User: What catches my eye on this surface is a phenylalanine near the target's tail end, sitting in a loop with acidic neighbours. The target is a bacterial Cys-tRNA(Pro)/Cys-tRNA(Cys) deacylase, and the sequence may be only one domain of it. The binder is a 92-residue minibinder. Here are the two chains.
Target: MSNKTAKTNAVRILDTNNISYELREYEVDEEHIDALHVANSLSVNPEGIYKTLVLKGNVEPFLVAVIPANTHLDMKKFAKVSGNKNCEMLPLKDLLNVTGYIRGGCSPIGMKKQFPTYIEELAILQDQICISAGKRGLQIILNPEDLKNLIEAKFEDITQFDS
Starting binder: SDEEDAANAAEDRAYTATLSAENQQRLFQVKKEMMLFLRSLGMSLEERAKFFRKVYVKYILYPALELFYSPGGEFNKERLEAKIAELVEKFQ

Folding the sequences together gives this model.
């Protein structure tokens, strides 16, 4: 029985839907929050670490992007695929109220409401990706197709690959 | 088939696990560049994924580090694109 790690809303949803996943804990280093550090702490490929971003659109009030942590969202691509003329990052002060999660602990699973969600399409190259479990220091490792289907997301080209 | 795709994915995973972290990242770079090139040819995500599953393990995986990286570790994008274009011609 795995009751030594408190279940988050995201984890309960995975259990309810019989989704296969792994949980990983890591020590939160508030000075070094980057994909390589998280990957080393979890013994996972840094290319498989995904971050969850929440945005405001002019058509859709709230939108979710799930992209590799070591990349940046392409605002033009994202606005286009989401059917918006323009988008901007949700101010950090609004994150908890909109999603129910705090910075560093924002999961694409189990937000307060279901928002249109887009996953970087290169996720299909991974057998598993690593996302926040909904609290700092806790990560979920799962199949990206399972994630897509669970949260009714779409795989789209939304990431900047050229610097 | 689904069975063939699963076997190829397992083979990719098993071989990749024998490599250094640096070489694992180099192989992932090859995968990413392949998908980006196929997109530049006008292929949909579904078409690119199907093509990738058909050719990657069989024709790309094992020779990739030697063919697409110099002894000094520099990635040869042009050689990868030429190889992928050759395979597209062969299998389209």
């Amino acid at each position: 029985m795995s009751n030594k790690t408190a279940k988050t809303n995201a984890v309960r949803i995975l259990d309810t839907n019989n989704i296969s996943y792994e949980l990983r804990e890591y020590e939160v280093d508030e000075e070094h929050i980057d994909a390589l550090h998280v990957a080393n702490s979890l013994s996972v490929n840094p290319e498989g670490i995904y971050k969850t971003l929440v945005l405001k659109g002019n058509v859709e009030p709230f939108l979710v992007a799930v992209i590799p942590a070591n990349t940046h969202l392409d605002m033009k691509k994202f606005a286009k695929v989401s059917g918006n003329k323009n988008c901007e990052m949700l101010p950090l002060k609004d994150l908890l109220n909109v999603t129910g999660y705090i910075r560093g602990g924002c999961s694409p699973i189990g937000m307060k409401k279901q928002f249109p969600t887009y996953i970087e399409e290169l996720a299909i190259l991974q057998d598993q990706i690593c996302i926040s479990a909904g609290k700092r220091g806790l990560q979920i490792i799962l199949n990206p197709e399972d994630l897509k289907n669970l949260i009714e997301a779409k795989f789209e080209d939304i990431t900047q690959f050229d610097s | 088939s689904d069975e063939e795709d699963a076997a190829n994915a397992a083979e990719d995973r098993a071989y990749t696990a024998t490599l250094s972290a640096e070489n694992q990242q180099r192989l992932f770079q090859v995968k990413k560049e392949m998908m980006l090139f196929l997109r530049s040819l006008g292929m949909s995500l579904e078409e690119r994924a199907k093509f990738f599953r058909k050719v990657y393990v069989k024709y790309i995986l094992y020779p990739a580090l030697e063919l697409f990286y110099s002894p000094g570790g520099e990635f040869n994008k042009e050689r990868l694109e030429a190889k992928i274009a050759e395979l597209v011609e062969k299998f389209q």
What does the binder face there?

Advisor: That phenylalanine is F161, with D157 and D162 close by in sequence. The rest of the site mixes greasy target residues (L122, I124, L125, F155) with acids (E47, E121, D127) and one lysine, K77. The starting binder meets it mainly with helices 1, 2 and 3. Every structure and every binding outcome we discuss is computed from modelled complexes, and none has been measured. The starting design is the first incumbent.

User: Begin on helix 2 of the binder. What does K to L at position 31 do?

Advisor: It is predicted to leave binding about the same, so the incumbent stays. The binder's K31 lies against the target's L125, while L31 only grazes L122 and L125 in a slightly different pose. F28 of the binder also lets go of L125 and Q126. Perhaps a greasier side chain brings little here because it finds no firmer contact than lysine had.

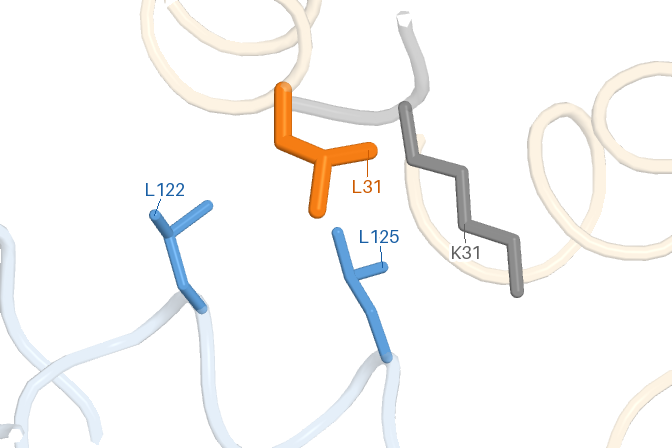
Close-up of K to L at position 31, with the old side chain in gray, the new one in orange and target residues L122 and L125 in blue. These views use one predicted model apiece and draw its polar contacts as dashes; the text counts only contacts that most of the models share.

User: The next round stays on helix 2, with F to V at position 28.

Advisor: This replacement is predicted to improve binding, and it becomes the incumbent. F28 rests on the target's E47, L125 and Q126. The smaller V28 keeps E47 and touches F161 instead, as the whole pose shifts. In the new pose, the backbone of the binder's R13 hydrogen-bonds to the target's N45. A likely reason is that less bulk at 28 lets the helix settle differently.

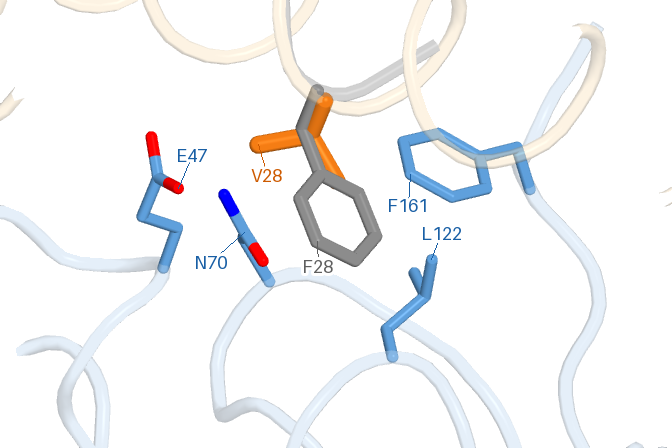
Close-up of F to V at position 28, with target residues E47, N70, L122 and F161.

User: Now two replacements together: Q to Y at position 29, on helix 2, and K to Y at position 83, on helix 4.

Advisor: Together they are predicted to improve binding, and both are carried into the new incumbent. Q29 only brushes the target's F161, whereas Y29 lies firmly against it, plausibly because one aromatic ring suits another. Position 83 has no steady target contact before or after. That makes Y29 the easier one to explain, but the pair was never separated, so neither earns the credit alone.

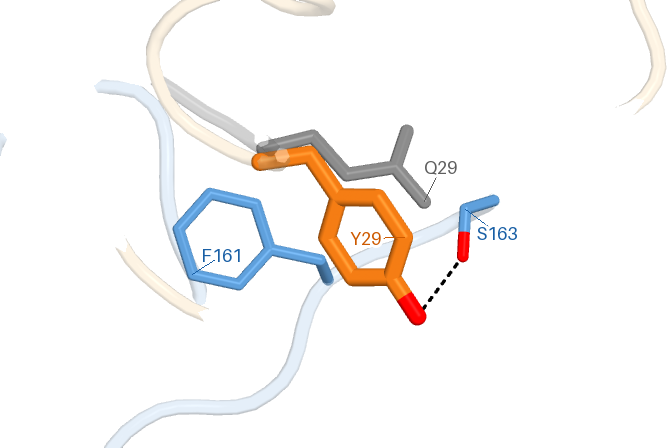
Close-up of Q to Y at position 29, from the round that also carries K to Y at position 83, with target residues F161 and S163.

User: Over to helix 3. What about R to F at position 48?

Advisor: Binding is predicted to be impaired, and by a lot, so the incumbent holds. R48 forms a salt bridge with the target's E121. F48 turns to I124 and L125 instead, the pose moves, and R13 loses its backbone hydrogen bond to N45. The binder's M35 picks up extra greasy contacts, yet the prediction still falls. Presumably, leaving an acid without its positive partner costs more than the added grease returns.

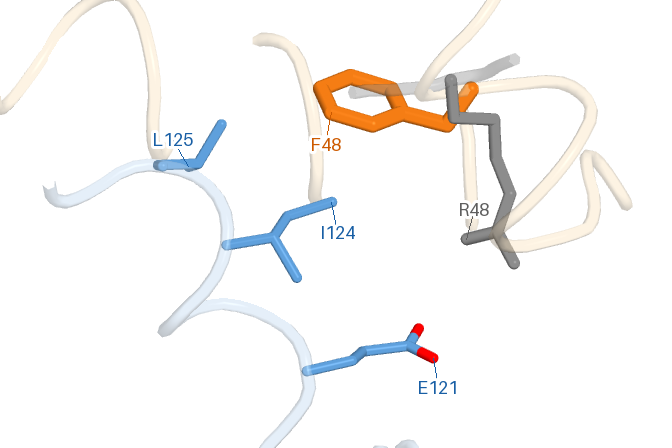
Close-up of R to F at position 48, with target residues E121, I124 and L125.

User: Another double on helix 2: M to L at position 35 and R to A at position 39.

Advisor: The pair is predicted to impair binding severely, and neither is kept. L35 actually touches more of the target than M35 did, adding E121, L122 and I124 to L125. A39, by contrast, reaches nothing, where R39 had a salt bridge with D157. The lost charge pairing is a reasonable suspect, but this round can't separate the two replacements.

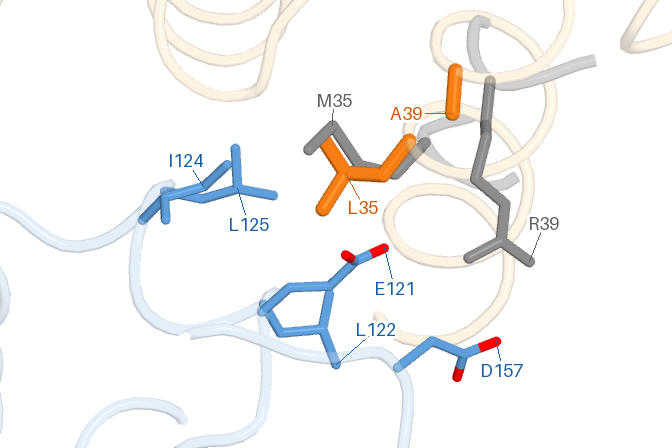
Close-up of M to L at position 35 and R to A at position 39, with target residues E121, L122, I124, L125 and D157.

User: Position 28 again, this time V to F in the incumbent.

Advisor: That is predicted to impair binding strongly, so V28 stays. F28 goes back to E47, L125 and Q126 and gives up F161. The pose shifts, Y29 also leaves F161, and the R13 backbone loses N45. R39 gains a salt bridge with the target's E121 but ends up close to K77, which has the same charge. The larger ring probably doesn't fit the arrangement that valine allows.

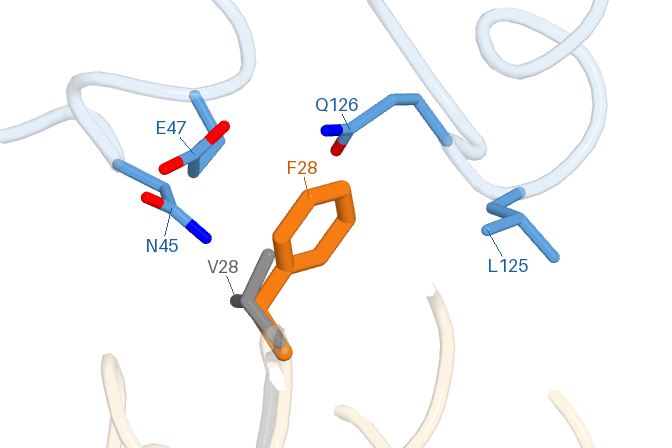
Close-up of V to F at position 28, with target residues N45, E47, L125 and Q126.

User: And R to I at position 53, on helix 3?

Advisor: Binding is predicted to be much impaired, and the incumbent is unchanged. R53 merely grazes the target's I124, and I53 has no steady contact at all. So small a loss doesn't account for so large a drop, and the contacts offer no better explanation.

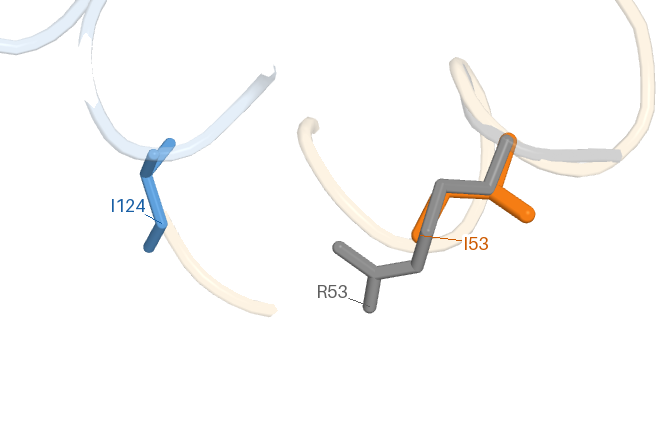
Close-up of R to I at position 53, with target residue I124.

User: Back to position 29, with Y to F. That removes just the hydroxyl.

Advisor: Even so, it is predicted to impair binding, and Y29 remains. F29 still covers F161 and also touches D162 and S163, so counting contacts would suggest the opposite. One possibility is that the hydroxyl's polarity suits this partly acidic loop, though the model shows no specific bond to confirm it.

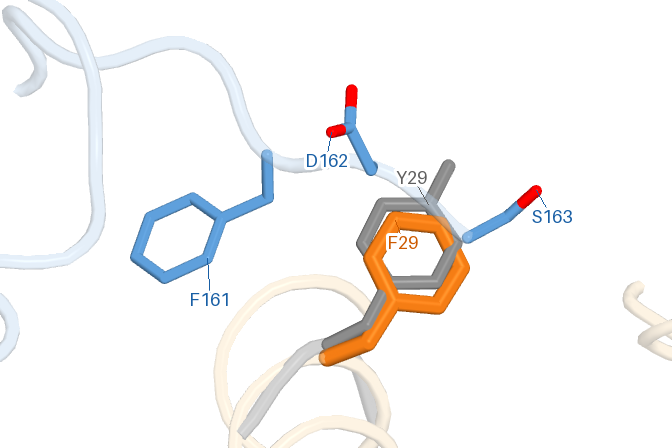
Close-up of Y to F at position 29, with target residues F161, D162 and S163.

User: What about helix 1, with A to N at position 17?

Advisor: This one is predicted to impair binding, so the incumbent carries on. Both A17 and N17 only skim the target's N45. The visible change is nearby, where the R13 backbone loses its hydrogen bond to that same N45. A bulkier side chain may be disturbing a close fit between helix 1 and the loop.

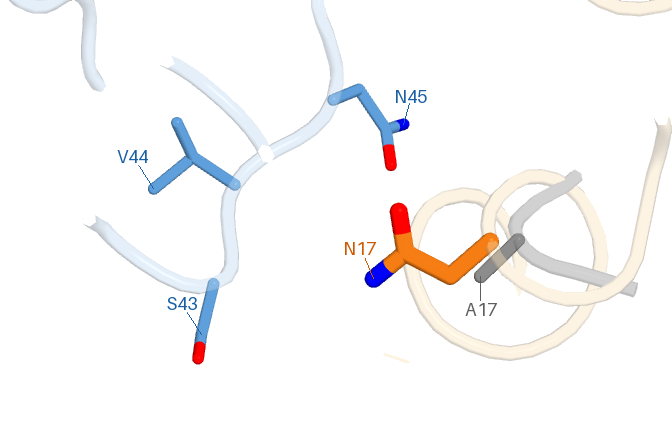
Close-up of A to N at position 17, with target residues S43, V44 and N45.

User: Position 32 on helix 2 is a lysine. What does K to Q do?

Advisor: It is predicted to impair binding, and K32 is retained. In the incumbent, K32 pairs with the target's E120 and D157, hydrogen-bonds to T159 and lies along L122 and F161, though it also sits near the like-charged K77. Q32 keeps only the contacts with L122 and F161. Glutamine is polar but uncharged, so the loss of both salt bridges probably matters.

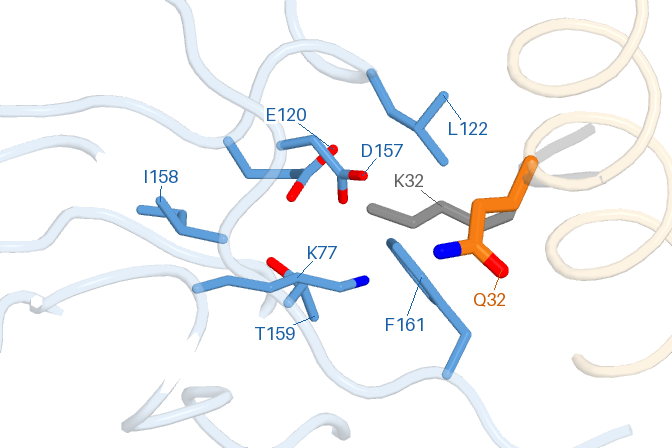
Close-up of K to Q at position 32, with target residues K77, E120, L122, D157, I158, T159 and F161.

User: Then R to A at position 13, on helix 1?

Advisor: A large loss of binding is predicted, so R13 stays. Its side chain forms a salt bridge with the target's D127 while its backbone bonds to N45. With A13, both are gone. Alanine has no charge to offer D127, which is the likeliest cause.

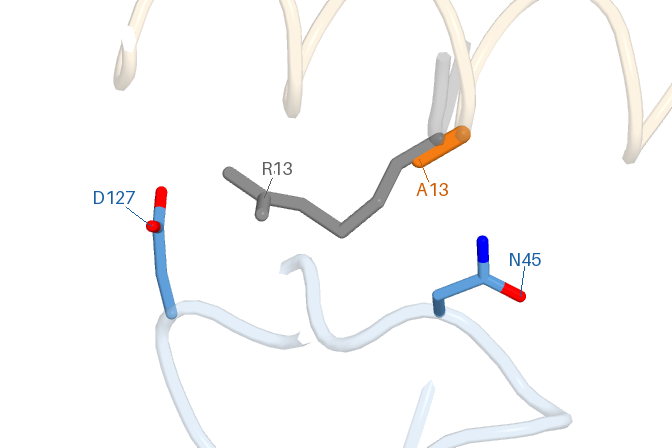
Close-up of R to A at position 13, with target residues N45 and D127.

User: Position 39 once more, now on its own and keeping the positive charge: R to K.

Advisor: It too is predicted to impair binding badly, and the incumbent keeps R39. K39 makes no steady contact, so the salt bridge with D157 disappears, and the R13 backbone also loses N45. Positive charge alone evidently isn't enough in the model; arginine's longer, broader charged end may be what reaches D157.

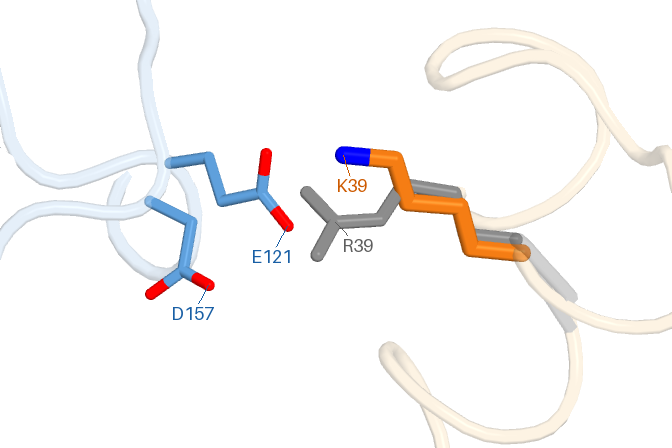
Close-up of R to K at position 39, with target residues E121 and D157.

User: And R to P at the same position?

Advisor: Again, binding is predicted to be heavily impaired, with no change of incumbent. The model can't place this variant reliably against the target, so there are no new contacts to interpret. Proline tends to break or kink a helix, and position 39 lies within one, which could explain the trouble.

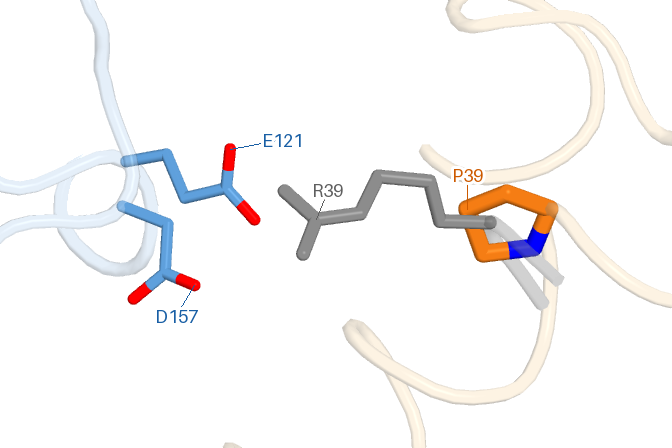
Close-up of R to P at position 39, laid onto the earlier design's pose, with target residues E121 and D157.

User: Helix 3 again, with L to I at position 45. Those two are nearly the same size.

Advisor: Yet the replacement is predicted to impair binding, and L45 stays. L45 touches the target's E121, I124 and F155. I45 holds on to I124 and F155 but drops E121, and the R13 backbone bond to N45 goes as well. Isoleucine's branch sits nearer the backbone, so it may fill this spot less well.

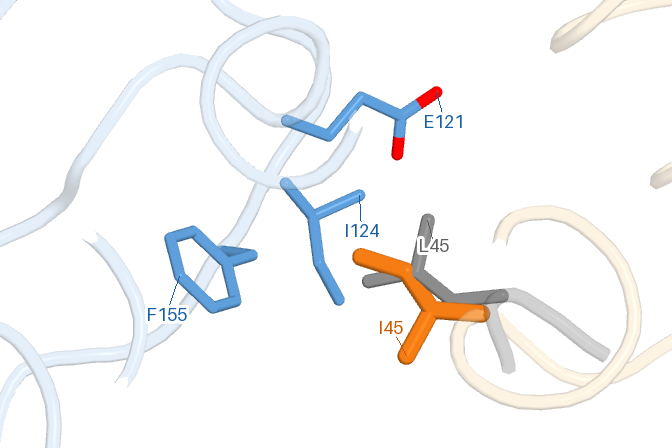
Close-up of L to I at position 45, with target residues E121, I124 and F155.

User: Now position 32 again, with K to H.

Advisor: This is predicted to improve binding, and H32 enters the incumbent. It gives up the salt bridges with E120 and D157, the bond to T159 and the contact with L122, keeping only F161. Elsewhere, Y29 reaches D162, M35 reaches L122 and the binder's Y69 reaches S163. Losing lysine's charge can't be the benefit by itself, since Q32 lost it too; histidine's aromatic ring beside F161 is a plausible difference.

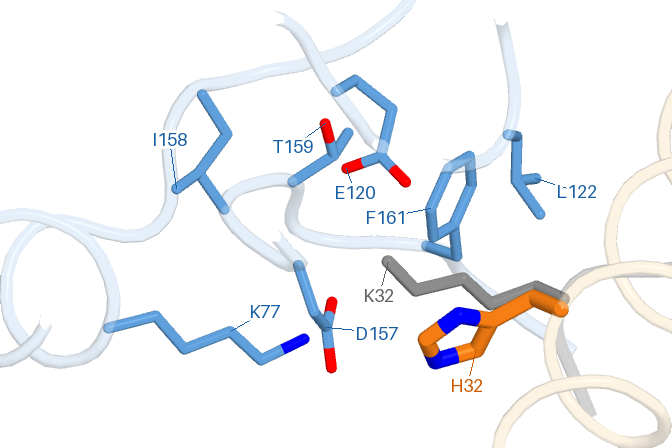
Close-up of K to H at position 32, with target residues K77, E120, L122, D157, I158, T159 and F161.

User: So which design comes out on top?

Advisor: The one with H32 is the overall best, and its binding is predicted to be far better than the starting design's. It differs from the start by V28, Y29, H32 and Y83.
Final binder: SDEEDAANAAEDRAYTATLSAENQQRLVYVKHEMMLFLRSLGMSLEERAKFFRKVYVKYILYPALELFYSPGGEFNKERLEAYIAELVEKFQ

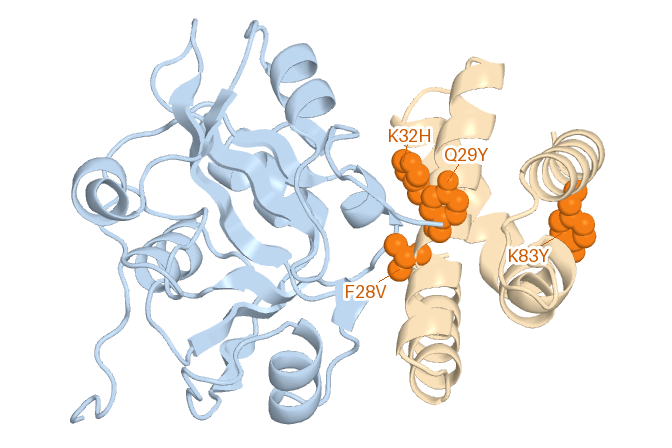
The whole final complex, with the target in pale blue, the binder in pale orange and the side chains that differ from the start as orange spheres.

User: What, then, does this target want from a binder?

Advisor: The predictions favor arginines placed against its acids. R13 faces D127, R39 faces D157 and R48 faces E121, and every replacement tried at these positions is expected to cost a great deal, although one at 39 came paired with another. Lysine is no substitute at 39, and proline there is best avoided.

Around F161, they favor aromatic side chains at 29 and 32: tyrosine rather than phenylalanine at 29, and histidine rather than lysine or glutamine at 32. Tyrosine's gain over glutamine came alongside Y83, so its share is uncertain. Position 28 calls for something small and greasy, since valine beats phenylalanine in both directions.

Leucine at 45 suits the patch formed by I124 and F155, and M35 covers L122 and L125, though leucine at 35 was never tested alone. It also seems wise to keep A17 small and to leave R53 in place, even though its contacts don't show why. Above all, extra greasy contact is a poor trade for a lost charge pair: F48 gained the one, lost the other, and was predicted to bind far worse.